Side-chain swaps in a nanobody against the GCN5 bromodomain

A conserved asparagine, which bromodomains use to recognize acetyl-lysine, marks the pocket of our target, the bromodomain of Yarrowia lipolytica histone acetyltransferase GCN5. All structures and binding effects here are computed predictions, not laboratory measurements.

Target: PHFAVMQHVLSELQNHASAWPFAQAVNRDEVPDYYEVIKEPMDLSTMEQRLEADSYKTMEEFVYDARLVFNNCRAYNNETTTYYKNANKLEKFMVAKIKEI

Starting nanobody: EVQLVESGGGLVQPGGSLRLSCAASGFISSISEVGWFRQAPGQEREFVALINYVYRTTDYSDSAKGRFTISRDNAKNTVYLQMNSLKPEDTGVYFCAAARKSAGADNLDGYDYWGQGTQVTVSS

Computed backbone of the complex, before any changes:
């Protein structure tokens, strides 16, 4: 019952101007320490794969992964960076979109 | 611990080019971002360029845009600053710096490791 809603929200996130840092997984070869520090890595492309595989049974599960994207960014980057600011903007956008439902 | 060694500075005429190198050693797997900063005599250290490894992005100061290019060679653990169309106001000591947690252009205190610097002099 939530698939169409999740698909819509994810599409809106992916198309948002602040989404570009989160489009793909962090490259393990380029930043090996990232996967040592961030225990639950997540990105929008991985969320899309999980959604298409019908892995999200509830809206809560979907939101959990989305919050991983934002929280991981804020943990790994200083608050002065564009990446941190984009996470804040995109999270605010997501919350507003979910509230409309 | 991370050590950074700059090289490639020197004397060049206005309009010339230089390529600076920042070779990293030690616990380099912990590095998320490398930046180049410069300090002219009597002035504060200022941002020139950065490369962020997490999101594969670069950023440049207004004075560097269009003239300087930052790049990374992962195999050699080296970050480069290609400086073209050099001007006398580019003269100064150029430092590379590395951050474990992305710092950004406006946060010198966020850079954990600093090199000793390499002198760039642009004069006729």
């Amino acid at each position: 019952p939530h698939f169409a809603v999740m698909q819509h929200v994810l599409s809106e996130l992916q198309n948002h101007a602040s989404a570009w840092p989160f489009a793909q997984a962090v490259n393990r070869d380029e930043v090996p320490d990232y996967y040592e520090v961030i225990k639950e890595p997540m990105d929008l492309s991985t969320m899309e794969q999980r959604l298409e595989a019908d892995s999200y049974k509830t809206m809560e599960e979907f939101v959990y992964d989305a919050r991983l994207v934002f929280n991981n960014c804020r943990a790994y980057n200083n608050e002065t960076t564009t990446y941190y600011k984009n996470a804040n903007k995109l999270e605010k956008f997501m919350v507003a979109k979910i509230k409309e439902i | 611990e991370v050590q950074l060694v700059e090289s490639g500075g020197g004397l060049v005429q206005p309009g010339g080019s230089l390529r600076l190198s920042c070779a990293a050693s030690g616990f380099i797997s912990s590095i998320s971002e490398v930046g180049w900063f410069r300090q002219a005599p009597g002035q504060e250290r200022e941002f020139v360029a950065l490369i962020n490894y997490v999101y594969r992005t670069t950023d440049y100061s207004d004075s560097a845009k269009g003239r300087f290019t930052i790049s990374r060679d992962n195999a050699k653990n080296t970050v480069y600053l290609q400086m073209n169309s050099l001007k006398p106001e580019d003269t100064g000591v150029y430092f590379c710096a590395a951050a474990r947690k992305s710092a950004g252009a406006d946060n010198l205190d966020g850079y954990d490791y600093w090199g000793q610097g390499t002198q760039v002099t642009v004069s006729s």

Numbering is sequential along each chain, and residues are the binder's unless labelled as target. Initially, Tyr55 in the CDR2 loop hydrogen-bonds to that asparagine, target Asn77, while Val54 lies against nearby hydrophobic residues. Each mutant is built on the baseline, the best design so far.

Q: Would adopting p.Lys101Leu + p.Ala103Tyr improve our hit?

A: No, a predicted setback. In CDR3, Lys101 lies along target Tyr76, Asn77 and Asn78, and Ala103's backbone hydrogen-bonds to target Thr80. The mutant cannot be placed reliably, leaving the cause unclear.

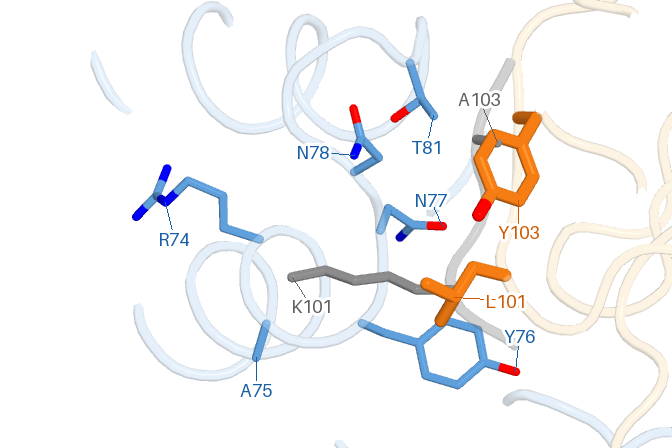
Swaps p.Lys101Leu + p.Ala103Tyr near target Tyr76, Asn77 and Asn78, with old side chains gray, new ones orange and target residues blue. These views use one predicted model apiece and draw its polar contacts as dashes; the text counts only contacts that most of the models share.

Q: With p.Asn52Met + p.Lys101His, is binding tightened or loosened?

A: Greatly loosened, by the look of the prediction. CDR2's Asn52 rests against target Tyr83 in the baseline, but the mutant's placement is uncertain. Losing Lys101 again may matter, though it never changes alone.

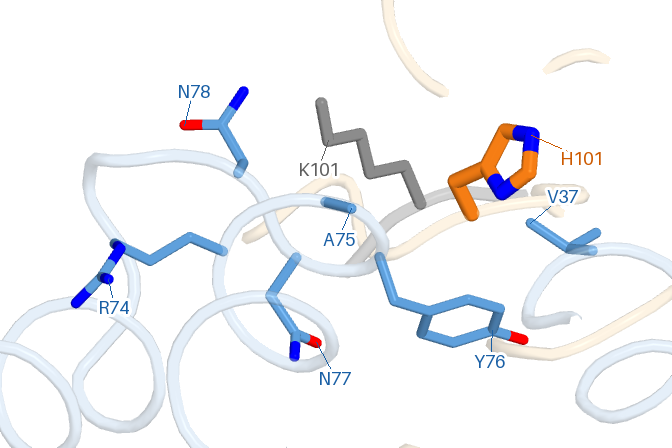
Swap p.Lys101His beside target Tyr76, Asn77 and Asn78.

Q: Is p.Arg100Leu + p.Asn107Gln an improvement over the baseline?

A: No, predicted binding is on par. CDR3 position 100 only grazes target Tyr76 with either residue. The longer Gln107 reaches target Thr80 and Ser30 meets target Asp33, perhaps offsetting Lys101's lost backbone hydrogen bond to target Asn78.

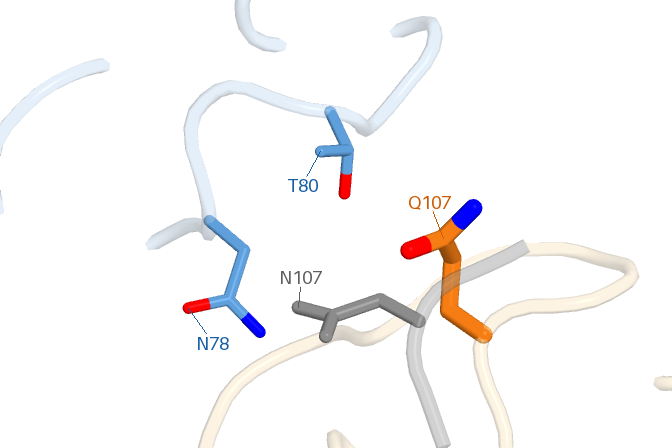
Swap p.Asn107Gln beside target Asn78 and Thr80.

Q: Following p.Ser30Tyr + p.Ala103Asp, how does the binder compare with the baseline?

A: It is predicted to bind worse. CDR1 gains bulk where Ser30 skims target Asp33, and CDR3 gains a charge near target Thr80. Without a dependable model of the complex, neither can be blamed.

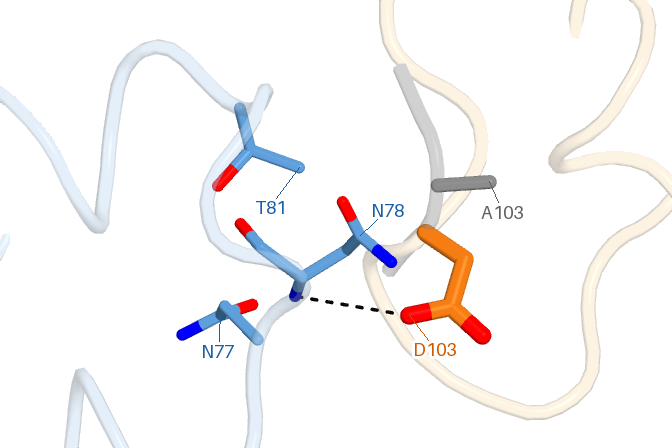
Swap p.Ala103Asp near target Asn77, Asn78 and Thr81.

Q: Would adopting p.Ile28Thr + p.Arg56Gln improve our hit?

A: Yes, a predicted improvement. Gln56 stays against target Glu30 without arginine's salt bridge, and framework Arg72 and Lys76 now pair with that glutamate. Ser29 also meets target Pro32. A neutral residue at 56 may free the acid for other partners, although Thr28, without lasting contact in CDR1, could contribute indirectly. Both swaps enter the baseline.

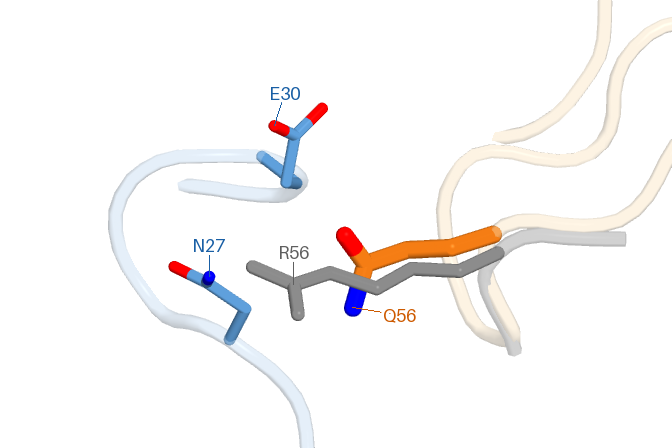
Swap p.Arg56Gln beside target Asn27 and Glu30.

Q: With p.Tyr53Lys + p.Arg100Val, is binding tightened or loosened?

A: Much loosened, as modelled. Tyr53 in CDR2 only brushes target Glu30 and Val31, as Arg100 does target Tyr76. These faint contacts do not explain the loss, and the mutant has no trustworthy placement.

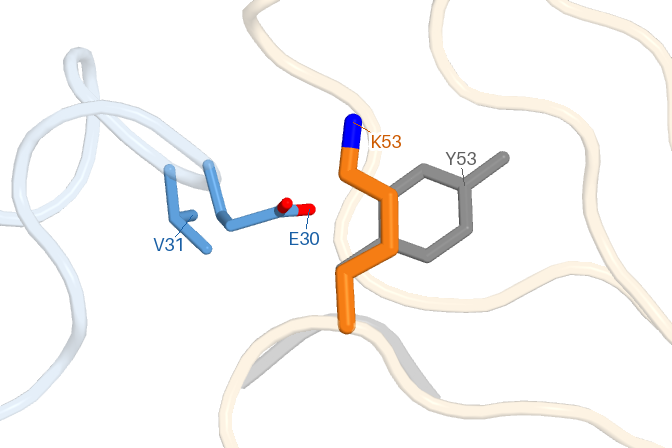
Swap p.Tyr53Lys beside target Glu30 and Val31.

Q: Is p.Gln56Arg + p.Arg100Thr an improvement over the baseline?

A: No, it is a large predicted step backward. Arg56 regains its salt bridge to target Glu30 while Arg72 and Lys76 lose theirs, which suggests competition for the acid. Thr100 hardly reaches target Tyr76 but may share responsibility.

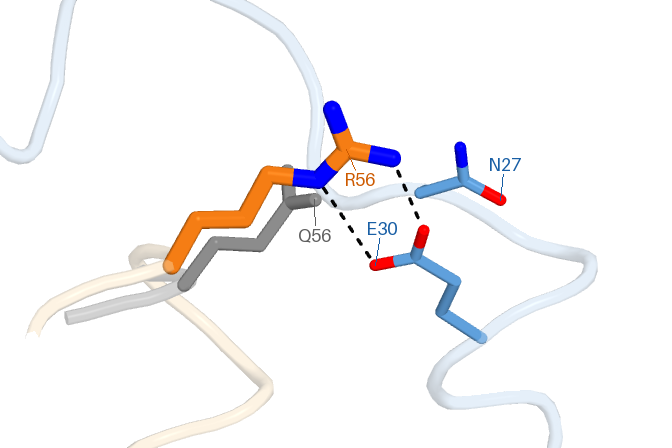
Swap p.Gln56Arg beside target Asn27 and Glu30.

Q: Following p.Tyr55Phe + p.Gln56His, how does the binder compare?

A: It is expected to bind worse. Phe55 still nestles among target Pro21, Asn77 and Tyr83 but lacks the hydroxyl that bonds to the asparagine. His56 hydrogen-bonds to target Glu30, while the framework salt bridges and Ser29's contact with target Pro32 disappear. Either swap could be costly.

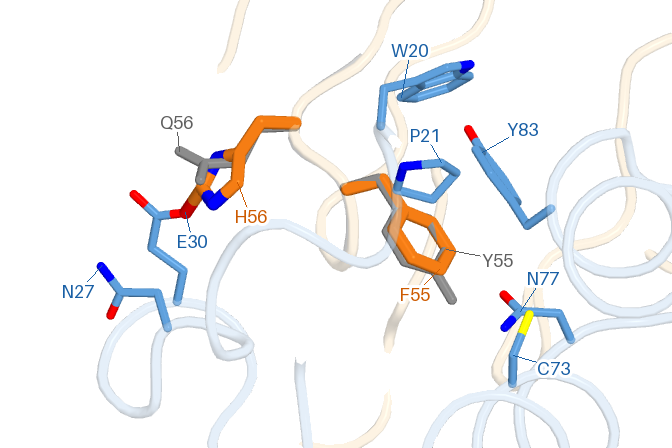
Swaps p.Tyr55Phe + p.Gln56His among target Pro21, Glu30, Asn77 and Tyr83.

Q: Would adopting p.Ala105Arg + p.Asn107Gly improve our hit?

A: No, the predicted change is lateral. CDR3 position 105 makes no persistent contact either way, and glycine gives up most of Asn107's contact with target Thr80. That contact seems dispensable in this orientation.

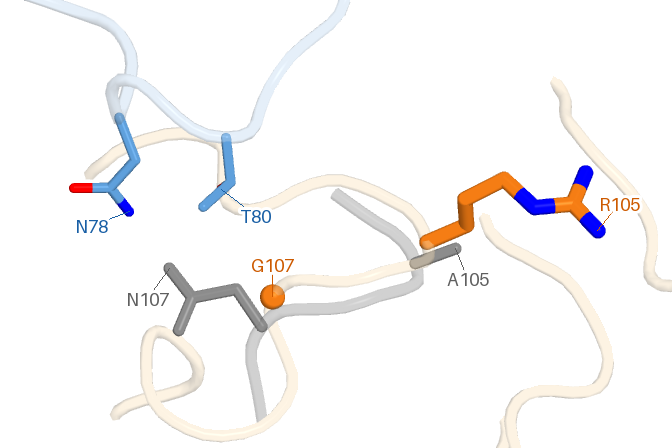
Swaps p.Ala105Arg + p.Asn107Gly with target Asn78 and Thr80.

Q: With p.Tyr53Lys + p.Gly104Asn, is binding tightened or loosened?

A: Sharply loosened, the prediction suggests. Lys53 remains peripheral. Where Gly104 skims target Thr81, Asn104 hydrogen-bonds to target Thr80. However, Ser29, Ser32 and Thr57 lose hydrogen bonds to target Asp33, Tyr76 and Tyr83 respectively, apparently outweighing the gains.

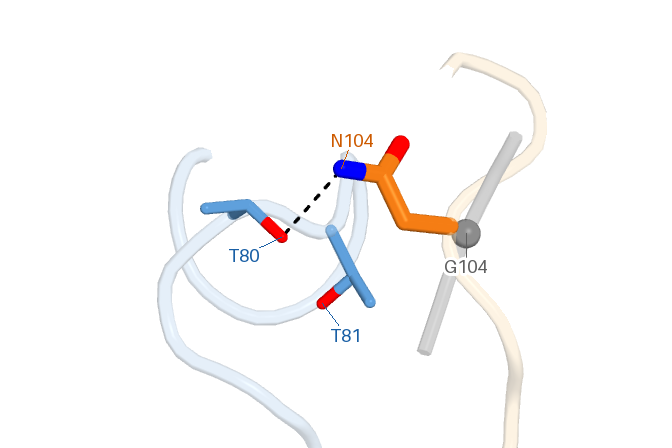
Swap p.Gly104Asn beside target Thr80 and Thr81.

Q: Is p.Tyr55Met + p.Gln56Asn an improvement over the baseline?

A: No, it is a major step backward in predicted binding. No reliable arrangement emerges. Methionine lacks the ring and hydroxyl that plausibly suit the pocket, and asparagine has less reach toward target Glu30.

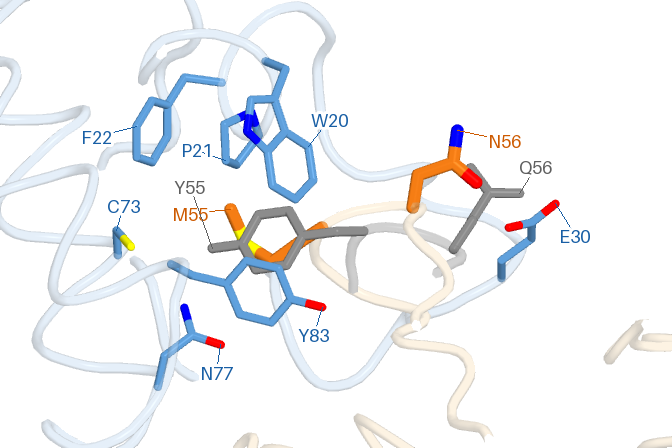
Swaps p.Tyr55Met + p.Gln56Asn among target Pro21, Glu30, Asn77 and Tyr83.

Q: Following p.Val54Met + p.Gly110Ser, how does the binder compare?

A: Its modelled binding is worse. Met54 keeps target Val26 and Tyr76 but trades target Val31 for Tyr34, and Ser32 loses its hydrogen bond to target Tyr76. Compact valine may fit better. CDR3 position 110 merely brushes target Asn78 either way.

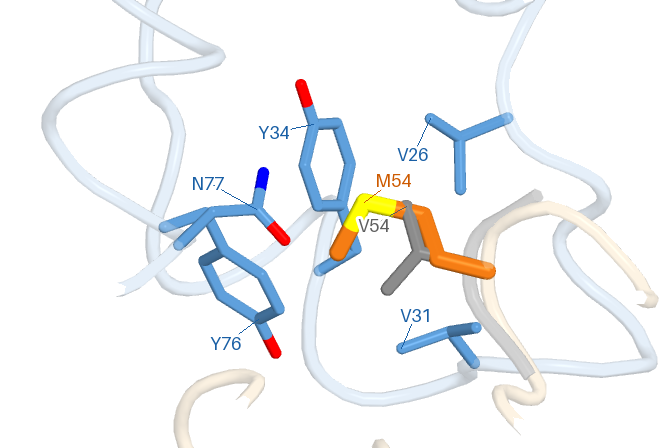
Swap p.Val54Met among target Val26, Val31, Tyr34 and Tyr76.

Q: Would adopting p.Tyr53Lys + p.Thr57Gly improve our hit?

A: Yes, a computed improvement. Glycine surrenders Thr57's hydrogen bond to target Tyr83 and most of its contact with target Trp20, and the nanobody shifts. Glu33 now bonds to that tyrosine, Leu50 meets that tryptophan, and Lys53 settles against target Glu30, while Ser29 and Ser32 lose contacts. Since Lys53 also appears in losing mutants, removing the threonine may be what permits this fit. Both swaps are kept.

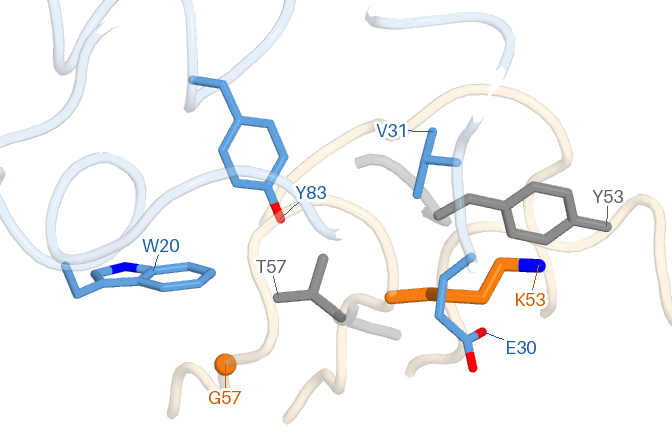
Swaps p.Tyr53Lys + p.Thr57Gly with target Trp20, Glu30, Val31 and Tyr83.

Q: With p.Lys53Tyr + p.Gln56Arg, is binding tightened or loosened?

A: Greatly loosened, as computed. In the baseline, Gln56 now lies against target Gln24 and hydrogen-bonds to target Ala25's backbone. Arg56 instead pairs with target Glu30, which Tyr53 scarcely reaches. The binder moves again, and Leu50 and Asp59 leave target Trp20, seemingly undoing the new fit.

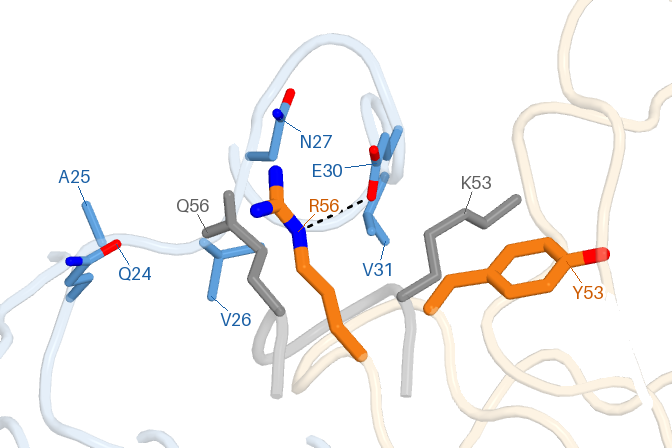
Swaps p.Lys53Tyr + p.Gln56Arg near target Gln24, Ala25 and Glu30.

Q: Is p.Arg100Val + p.Ala103Ser an improvement over the baseline?

A: Yes, a large predicted improvement. Position 100 has no stable contact before or after, and Ser103 keeps alanine's backbone hydrogen bond with target Thr82. The gains lie further along CDR3: Asp106 hydrogen-bonds to target Thr82 and forms a salt bridge with target Lys85, while Asn107 rests on target Thr80. Together the swaps may reshape the loop, and both join the baseline.

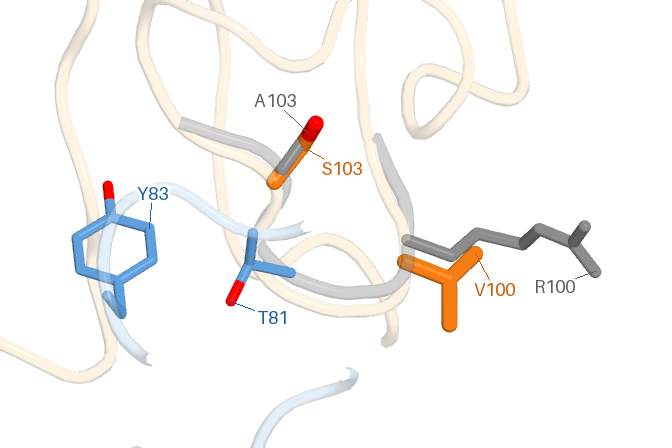
Swaps p.Arg100Val + p.Ala103Ser with target Thr81 and Tyr83.

Q: Following p.Thr58Arg + p.Asn107Ser, how does the binder compare?

A: It is predicted to bind far worse, and its orientation is unresolved. Serine may be too short to replace Asn107, which now hydrogen-bonds to target Thr80 and touches target Thr81. Arginine also adds bulk and charge where CDR2's Thr58 grazes target Trp20.

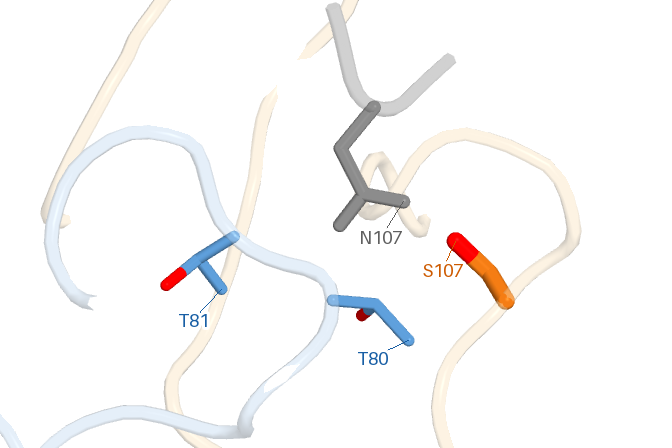
Swap p.Asn107Ser, overlaid on the baseline's pose, beside target Thr80 and Thr81.

Q: Would adopting p.Leu50Met + p.Asn107Thr improve our hit?

A: No, a severe predicted setback. Flexible methionine may cover target Trp20 less snugly than leucine, and threonine lacks Asn107's amide for target Thr80. Both explanations are tentative, since the mutant cannot be positioned with confidence.

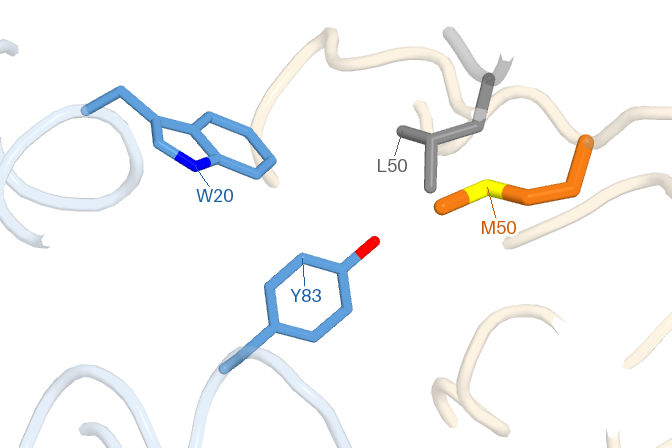
Swap p.Leu50Met beside target Trp20 and Tyr83.

The best design carries p.Ile28Thr + p.Tyr53Lys + p.Arg56Gln + p.Thr57Gly + p.Arg100Val + p.Ala103Ser. It is predicted to bind far better than the start, with a confidently modelled interface.

Final nanobody: EVQLVESGGGLVQPGGSLRLSCAASGFTSSISEVGWFRQAPGQEREFVALINKVYQGTDYSDSAKGRFTISRDNAKNTVYLQMNSLKPEDTGVYFCAAAVKSSGADNLDGYDYWGQGTQVTVSS

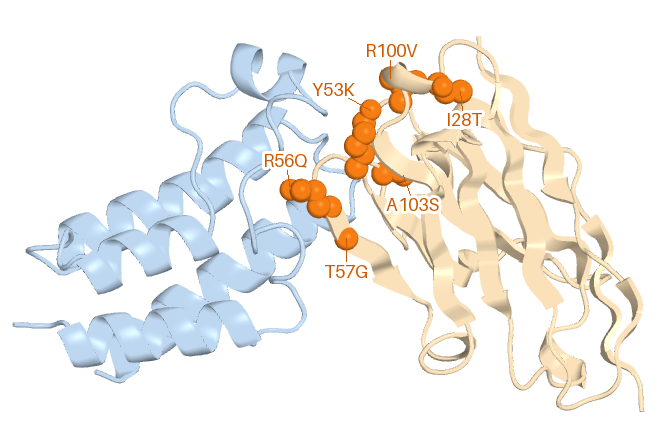
The whole final complex, with the target pale blue, the binder pale orange and side chains that differ from the start as orange spheres.

At the pocket, the predictions favor tyrosine at 55, offering a ring to target Pro21, Val26 and Tyr83 and a hydroxyl to target Asn77, beside a compact hydrophobic residue at 54. Around it they favor neutral Gln56 at target Ala25's backbone and Lys53 paired with tiny Gly57, with Leu50 and Asp59 against target Trp20 and polar Glu33 and Asn52 bonding to target Tyr83. In CDR3 they favor Val100 together with small Ser103, an acid at 106 for target Lys85, and an amide at 107 for target Thr80.

They disfavor mutants that restore Arg56, replace Tyr55 or Lys101, lengthen Val54, put tyrosine or aspartate at 103 or, in the final orientation, change Leu50 or Asn107. These preferences all come from paired swaps, and a residue's value can depend on its partner and on how the binder sits.